# Tuning an antibody against an Enterococcus DUF2316 protein

The target is a DUF2316 domain-containing protein from an unclassified Enterococcus: MSLTPQEMQATRTSFQENITLLNQSFEEIAQALNTSAAYVQAVANLDAVHIEDPWILKNYLEGQLQHSGKKPIPFTALKGDFHQYWFLDSQRIESGKLERSN

The starting antibody Fv, numbered sequentially along each chain: VH: EVQLVESGGGLVQPGRSLKLSCLASGSTSGIRVLKWIRQAPGKGLEWVASISTSTGTTYYADTVKGRFTISRDNARNTLYLQMTSLRSEDTALYYCAAGVVLSLFDHRLFWGPGTVVTVSS VL: EIVLTQSPTTMAASPGEKVTLNCLASSSLEEVTWYQQKSGASPKLWIYGTSNLASGVPNRFSGSGSGTSYSLAISSMEAEDVATYYCLHDVDVEVVTFGAGTKLELK

Here is the predicted structure of the unmutated complex.
Amino acid sequence: MSLTPQEMQATRTSFQENITLLNQSFEEIAQALNTSAAYVQAVANLDAVHIEDPWILKNYLEGQLQHSGKKPIPFTALKGDFHQYWFLDSQRIESGKLERSN
Amino acid sequence: EVQLVESGGGLVQPGRSLKLSCLASGSTSGIRVLKWIRQAPGKGLEWVASISTSTGTTYYADTVKGRFTISRDNARNTLYLQMTSLRSEDTALYYCAAGVVLSLFDHRLFWGPGTVVTVSS
Amino acid sequence: EIVLTQSPTTMAASPGEKVTLNCLASSSLEEVTWYQQKSGASPKLWIYGTSNLASGVPNRFSGSGSGTSYSLAISSMEAEDVATYYCLHDVDVEVVTFGAGTKLELK
């Protein structure tokens, strides 16, 4: 998705709110996503290497919140069926791993 | 920037076959999808077929399903459209298009200039 | 299946007039792309991501909208703006959905 500066800031805010609500450390999230705590922070700030990585983090946070019985705070971007967008590698998103991205 | 050039168009009789090619050059590494789109004379634009570069999955408009086959040759950076059982309503300018990821926040289709297909007795 | 309905089908405007072209989607979309096509030429990308002007597009053009309602506006019509304008939904891996176009003419 092409994001405006406003949409980018709203997305960063949504990441921060969901991470706070989940109450996991960046290190715990990083272990689950097979990456470093620094890269998790970079993805949440939209400084990711891959266009898929914000979707991977979003899916993790929503899944963990739902499993914990908490209602995820909605995103205003990163919506729709990512399988249908040609600009996203759906297999990478489905892997649920960021891996160590430099 | 990616550049696309179609070829293989021409005049053919109904019921015959024709194979279109589209050569991609320039910055091709960000291409995530390739598509054929056509425009009949004096008409609007119509999607024909697509192929994902990551999965190889192909998709077809109902109007061409079973008659047209989209394929690609990665080594040659070439997209193909094999057309069979051609009908007069297939007469159109056929465009090749590539979906390219330019950055985290920028993805666009790039189009070639098209190749003319005329199906007439 | 997404349907894009463009209105009006044809519009005429005098130089200097404000022009607004509309695109109505049958269901909520993420974004809309606009193409300009002059007679005898290939379509050119005009506006992408709903509101971003493509390279070389004059600042008198703007795009807006969300959900099911999108528009392309020209703040002051010029003769070079005569063309057919198409709205598209072009992010889907399968289809490209096109509106039927609005033909903009000089009055």

All structures and binding outcomes here are computed rather than measured.

## Mutant 1

How does heavy-chain V33P + V101S affect the bound state? It is predicted to be greatly destabilised, so the starting design remains the parent.

In the parent, V33 rests against target W86, and V101 against target I51 and F87. The mutant cannot be placed reliably. Proline may distort CDR-H1, and polar serine may suit the greasy patch poorly.

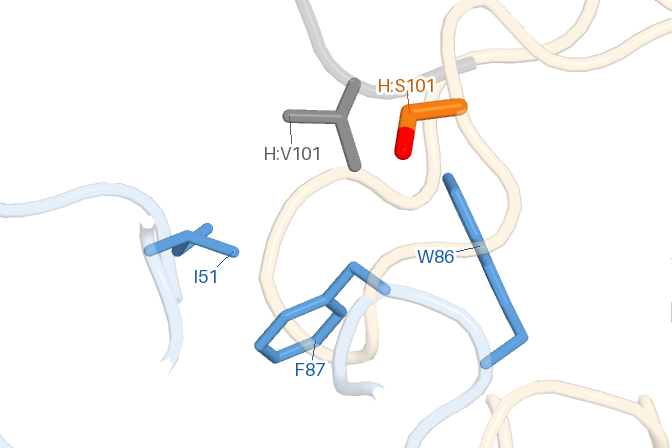
Heavy-chain V101S overlaid on the parent's pose, with the old side chain gray, the new one orange, and target I51, W86 and F87 blue. Dashes in these pictures mark polar contacts in a single prediction; some don't hold up in repeat predictions, and the text doesn't count them.

## Mutant 2

Is binding tighter, looser or the same with heavy-chain S54R + light-chain V93K? Tighter, by prediction, and this mutant becomes the parent.

S54 in CDR-H2 has no steady partner, whereas arginine reaches target D89 for a salt bridge and hydrogen-bonds to target Q91. In CDR-L3, K93 keeps valine's contacts with target Q84 and W86 and adds a hydrogen bond to the target's H83 backbone. Either longer side chain could account for the gain.

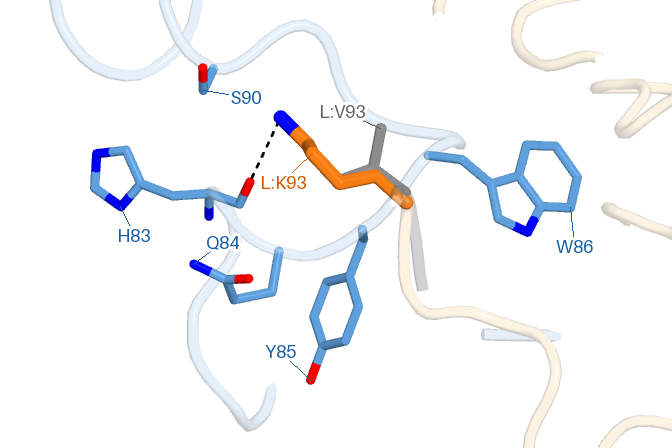
Light-chain V93K beside target H83, Q84 and W86.

## Mutant 3

Does heavy-chain R32N + light-chain V91I make the association less stable? Yes, it is predicted to be far less stable, and the parent stays.

Short, neutral N32 still touches target W86 but loses arginine's salt bridge to target E52 and its hold on F87. I91 loses valine's packing against target Y85 and F87 and its backbone bond to W86. The whole pose shifts, making the two effects hard to separate.

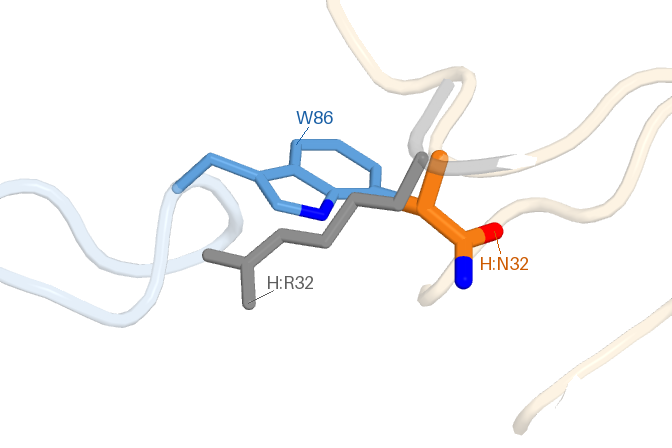
Heavy-chain R32N near target W86, with the parent overlaid on the new pose.

## Mutant 4

What does heavy-chain G99V + V100M do to complex formation? It is predicted to be strongly disfavoured, and neither change is kept.

Both original CDR-H3 residues only graze target W86, yet the mutant has no dependable pose. Larger side chains may crowd or reshape the loop.

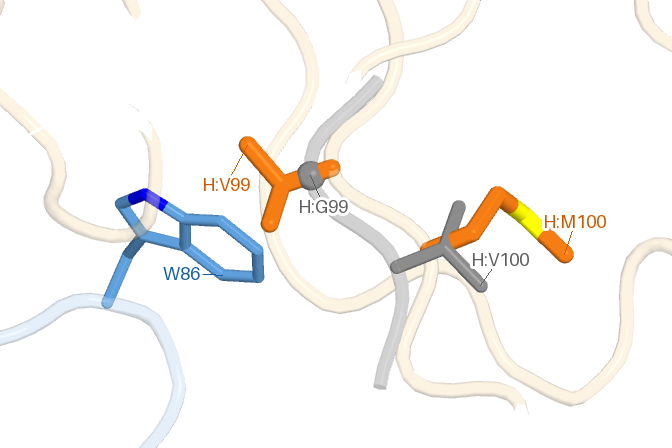
Heavy-chain G99V + V100M overlaid on the parent's pose near target W86.

## Mutant 5

How does the bound state respond to heavy-chain L104P + L109G? It is sharply destabilised in the model, so the parent stands.

L104 nestles among target L46, A48, I51 and P54, while L109 leans on target W86. No trustworthy pose emerges, but losing both leucines probably removes hydrophobic contact and alters the shape of CDR-H3.

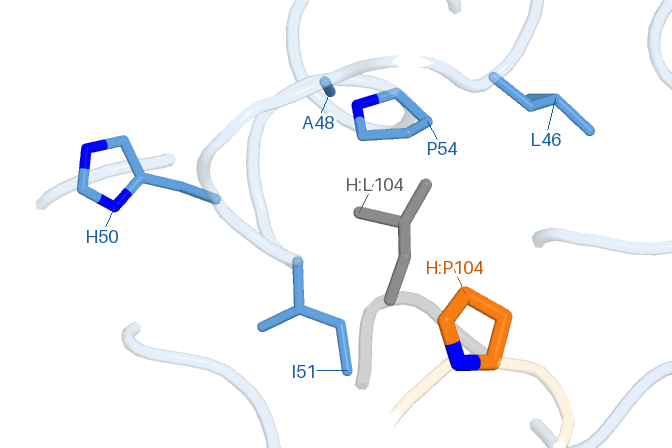
Heavy-chain L104P overlaid on the parent's pose among target L46, A48, I51 and P54.

## Mutant 6

Does heavy-chain R54K + D106P tighten binding, loosen it or leave it alone? Predicted binding is much looser, and both changes are dropped.

Lysine keeps the positive charge but only brushes target D89, losing the salt bridge and the bond to target Q91. Position 106 hardly meets the target either way, but proline may bend CDR-H3: the pose shifts, and neighbouring heavy-chain F105 loses its backbone bond to target L3.

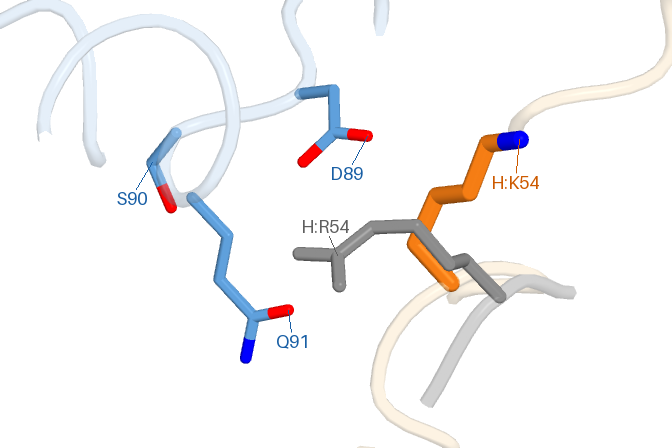
Heavy-chain R54K beside target D89, S90 and Q91.

## Mutant 7

Is the association less stable with light-chain G49E + D90S? Yes, far less by prediction, so the parent is unchanged.

Where glycine skims target S2, E49 meets target M1 but sits near target E7, where like charges probably repel. S90 loses the hydrogen bond from D90's backbone to target W86.

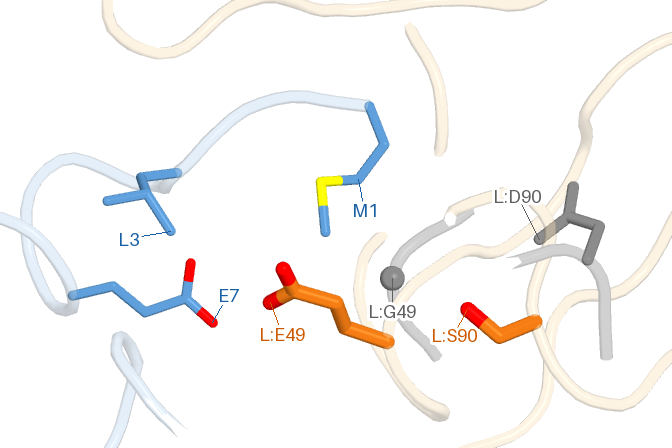
Light-chain G49E + D90S with target M1, L3 and E7, the parent overlaid on the new pose.

## Mutant 8

How does complex formation fare with heavy-chain V33A + light-chain E30L? It is predicted to be about the same, and the parent is retained.

Alanine still reaches target W86. L30 gives up glutamate's hydrogen bond to target Y85 and its contact with M1, instead lying against target K79, Y85 and F87. The new packing may offset those losses.

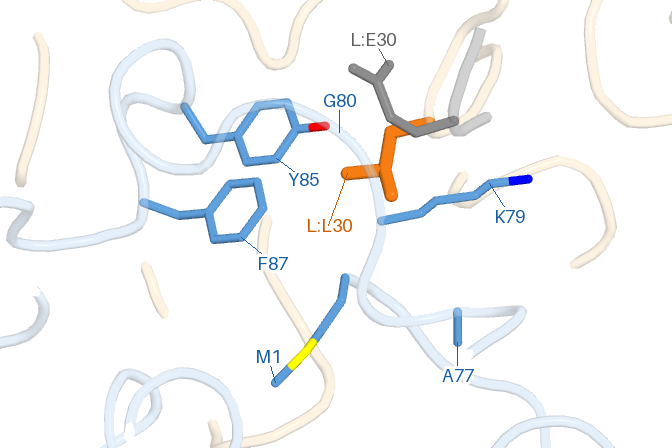
Light-chain E30L among target M1, K79, Y85 and F87.

## Mutant 9

What is the impact of heavy-chain H107V + light-chain V91L on the bound state? It is predicted to be stabilised, making this mutant the new parent.

V107 keeps histidine's packing against target M1, W86 and F87. A hydrogen bond to the M1 backbone goes, and one from V107's backbone to target S2 appears. L91 preserves valine's contacts with target Y85, W86 and F87 and also reaches M1, as light-chain E31 now does. Together, the changes seem to fit this nonpolar patch better.

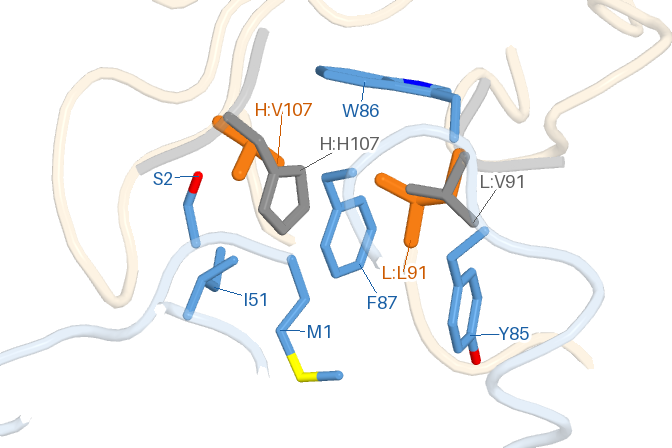
Heavy-chain H107V + light-chain V91L against target M1, S2, Y85, W86 and F87.

## Mutant 10

What is the verdict on binding for heavy-chain G99R + light-chain L91K? Much looser, the prediction says, and the parent stays.

The mutant finds no convincing placement. Lysine would put a charge where L91 meets target M1, Y85 and F87, and arginine may not fit glycine's spot near target W86.

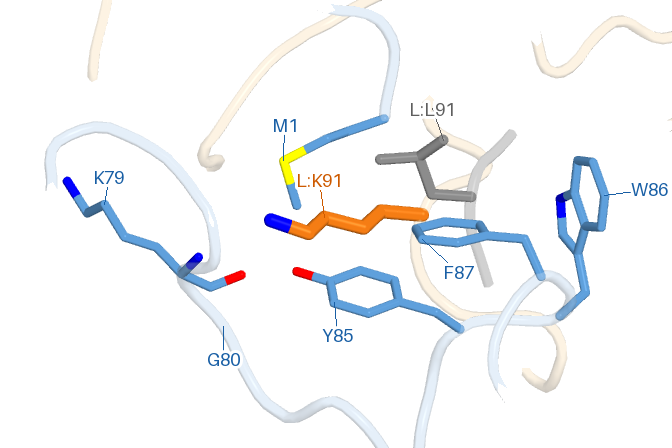
Light-chain L91K overlaid on the parent's pose near target M1, Y85, W86 and F87.

## Mutant 11

Does heavy-chain R32W + light-chain G49T reduce the association's stability? Yes, predicted stability falls, so neither change carries forward.

Tryptophan spreads over target I51, W86, F87 and L88 but forfeits arginine's salt bridge to E52 and its bond to the F87 backbone. T49 turns a glancing contact with target S2 into a hydrogen bond. These gains apparently fail to cover the losses, which include heavy-chain R54's bond to target Q91.

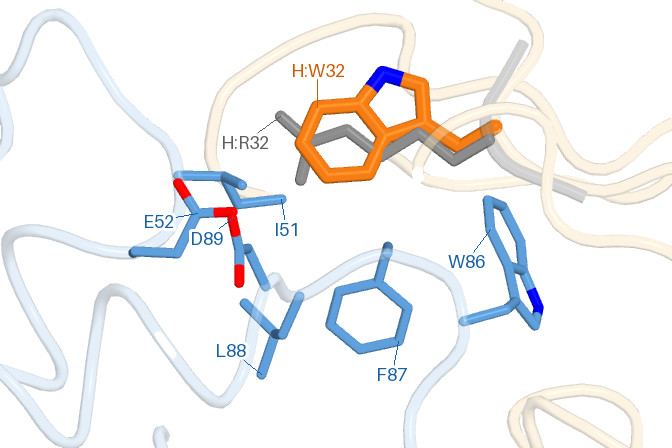
Heavy-chain R32W among target I51, E52, W86, F87 and L88.

## Mutant 12

What happens to complex formation with heavy-chain G99V + light-chain D92L? It is predicted to be heavily disfavoured, and the parent holds.

Both original residues lie just at the edge of target W86, and the mutant's pose is too uncertain to read. G99V is a suspect because mutant 4 shares it, though D92L may contribute.

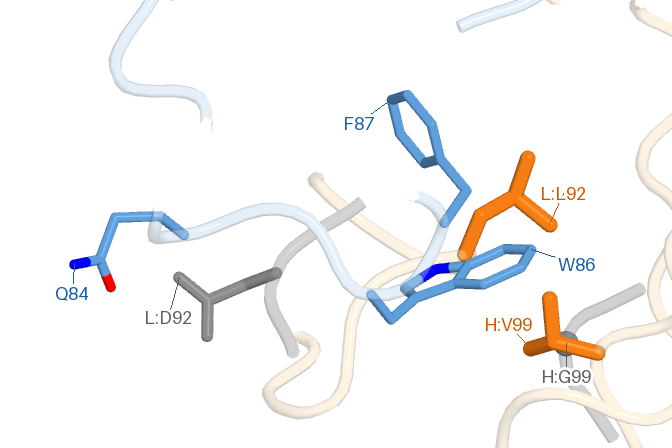
Heavy-chain G99V + light-chain D92L overlaid on the parent's pose near target Q84, W86 and F87.

## Mutant 13

How does heavy-chain R108F + light-chain D92Q affect the bound state? It is greatly destabilised in the model, and both changes are set aside.

F108, like arginine, scarcely meets the target. Q92 goes well beyond aspartate's light touch, packing against target M1, Y85 and F87 and bonding to W86 through its backbone. Heavy-chain R54, V101 and F105 lose contacts with target Q91, I51 and M8, respectively, but the contacts do not clearly explain so large a drop.

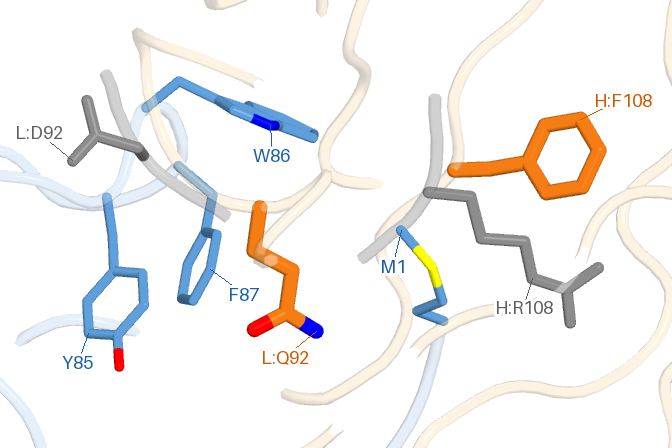
Heavy-chain R108F + light-chain D92Q with target M1, Y85, W86 and F87, the parent overlaid on the new pose.

## Mutant 14

With heavy-chain R54G + G99R, is binding tighter, looser or the same? It is expected to be far looser, so the parent remains.

No reliable pose results. Glycine cannot supply R54's links to target D89 and Q91, and R99 again adds bulk near target W86.

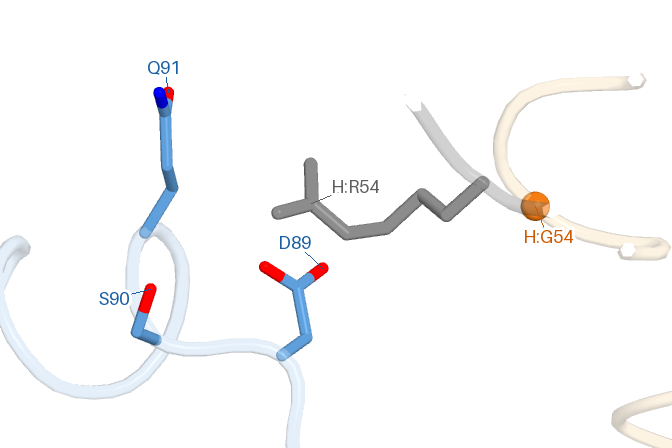
Heavy-chain R54G beside target D89, S90 and Q91.

## Mutant 15

Does light-chain E31V + D92T make the association less stable? Yes, as modelled, and the parent is kept.

V31 loses glutamate's contact with target M1, perhaps because it is shorter, while T92 remains on the fringe of target Q84 and W86. Heavy-chain F105 also slips off target M8, which may add to the cost.

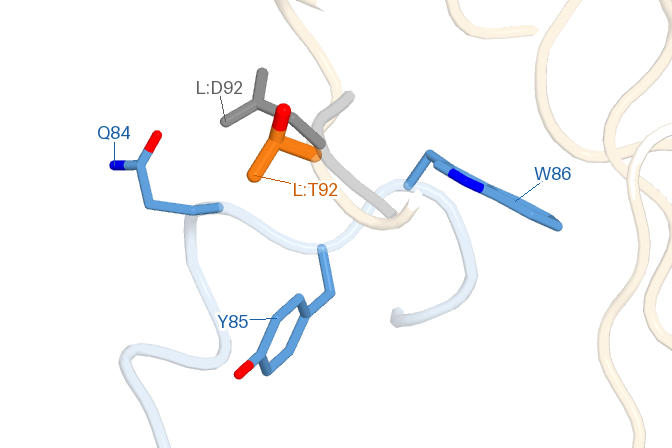
Light-chain D92T near target Q84, Y85 and W86.

## Mutant 16

What does heavy-chain G99V + light-chain D92N mean for complex formation? It is predicted to be strongly disfavoured, and neither change is adopted.

The original residues make only faint contact around target W86, and the mutant cannot be positioned with confidence. Every mutant replacing G99 ends this way, suggesting that CDR-H3 needs glycine's size or flexibility, although that position never changes alone.

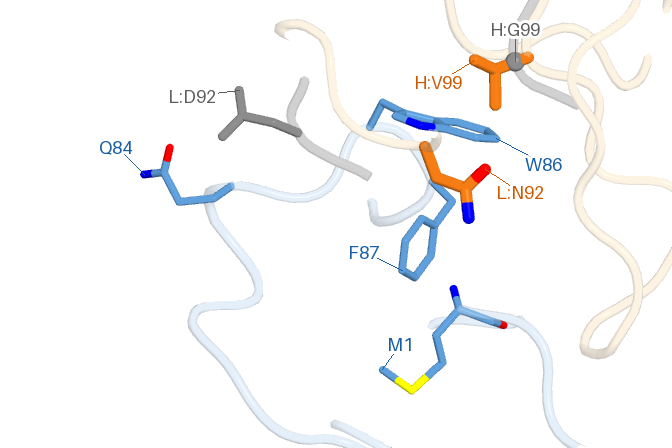
Heavy-chain G99V + light-chain D92N overlaid on the parent's pose near target M1, Q84, W86 and F87.

## What this target wants

The best design is mutant 9, carrying heavy-chain S54R + H107V and light-chain V91L + V93K. It is predicted to bind far better than the start, with a confidently modelled interface.

Its sequence: VH: EVQLVESGGGLVQPGRSLKLSCLASGSTSGIRVLKWIRQAPGKGLEWVASISTRTGTTYYADTVKGRFTISRDNARNTLYLQMTSLRSEDTALYYCAAGVVLSLFDVRLFWGPGTVVTVSS VL: EIVLTQSPTTMAASPGEKVTLNCLASSSLEEVTWYQQKSGASPKLWIYGTSNLASGVPNRFSGSGSGTSYSLAISSMEAEDVATYYCLHDLDKEVVTFGAGTKLELK

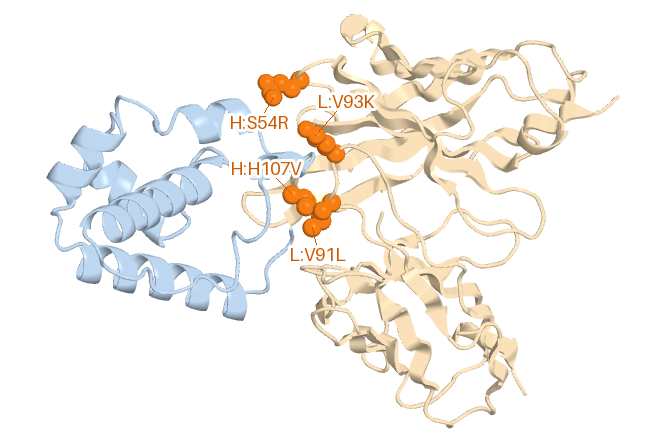
The final complex, with the target pale blue, the binder pale orange and the changed side chains as orange spheres.

The predictions favour nonpolar cover for target M1, Y85, W86 and F87, supplied by heavy-chain V33, V101 and V107 and light-chain L91. Heavy-chain L104 and F105 extend that cover over target L3, M8, L46 and P54. Around this core, they favour arginines at heavy-chain 32 and 54, paired with target E52 and D89, and hydrogen bonds from light-chain D90, L91 and K93 along target H83 to W86.

Because the changes come in pairs, individual blame is tentative. Still, the predictions argue against replacing heavy-chain G99 or either arginine, introducing proline into the heavy-chain contact loops, putting a charge at light-chain 91, or placing an acid near target E7.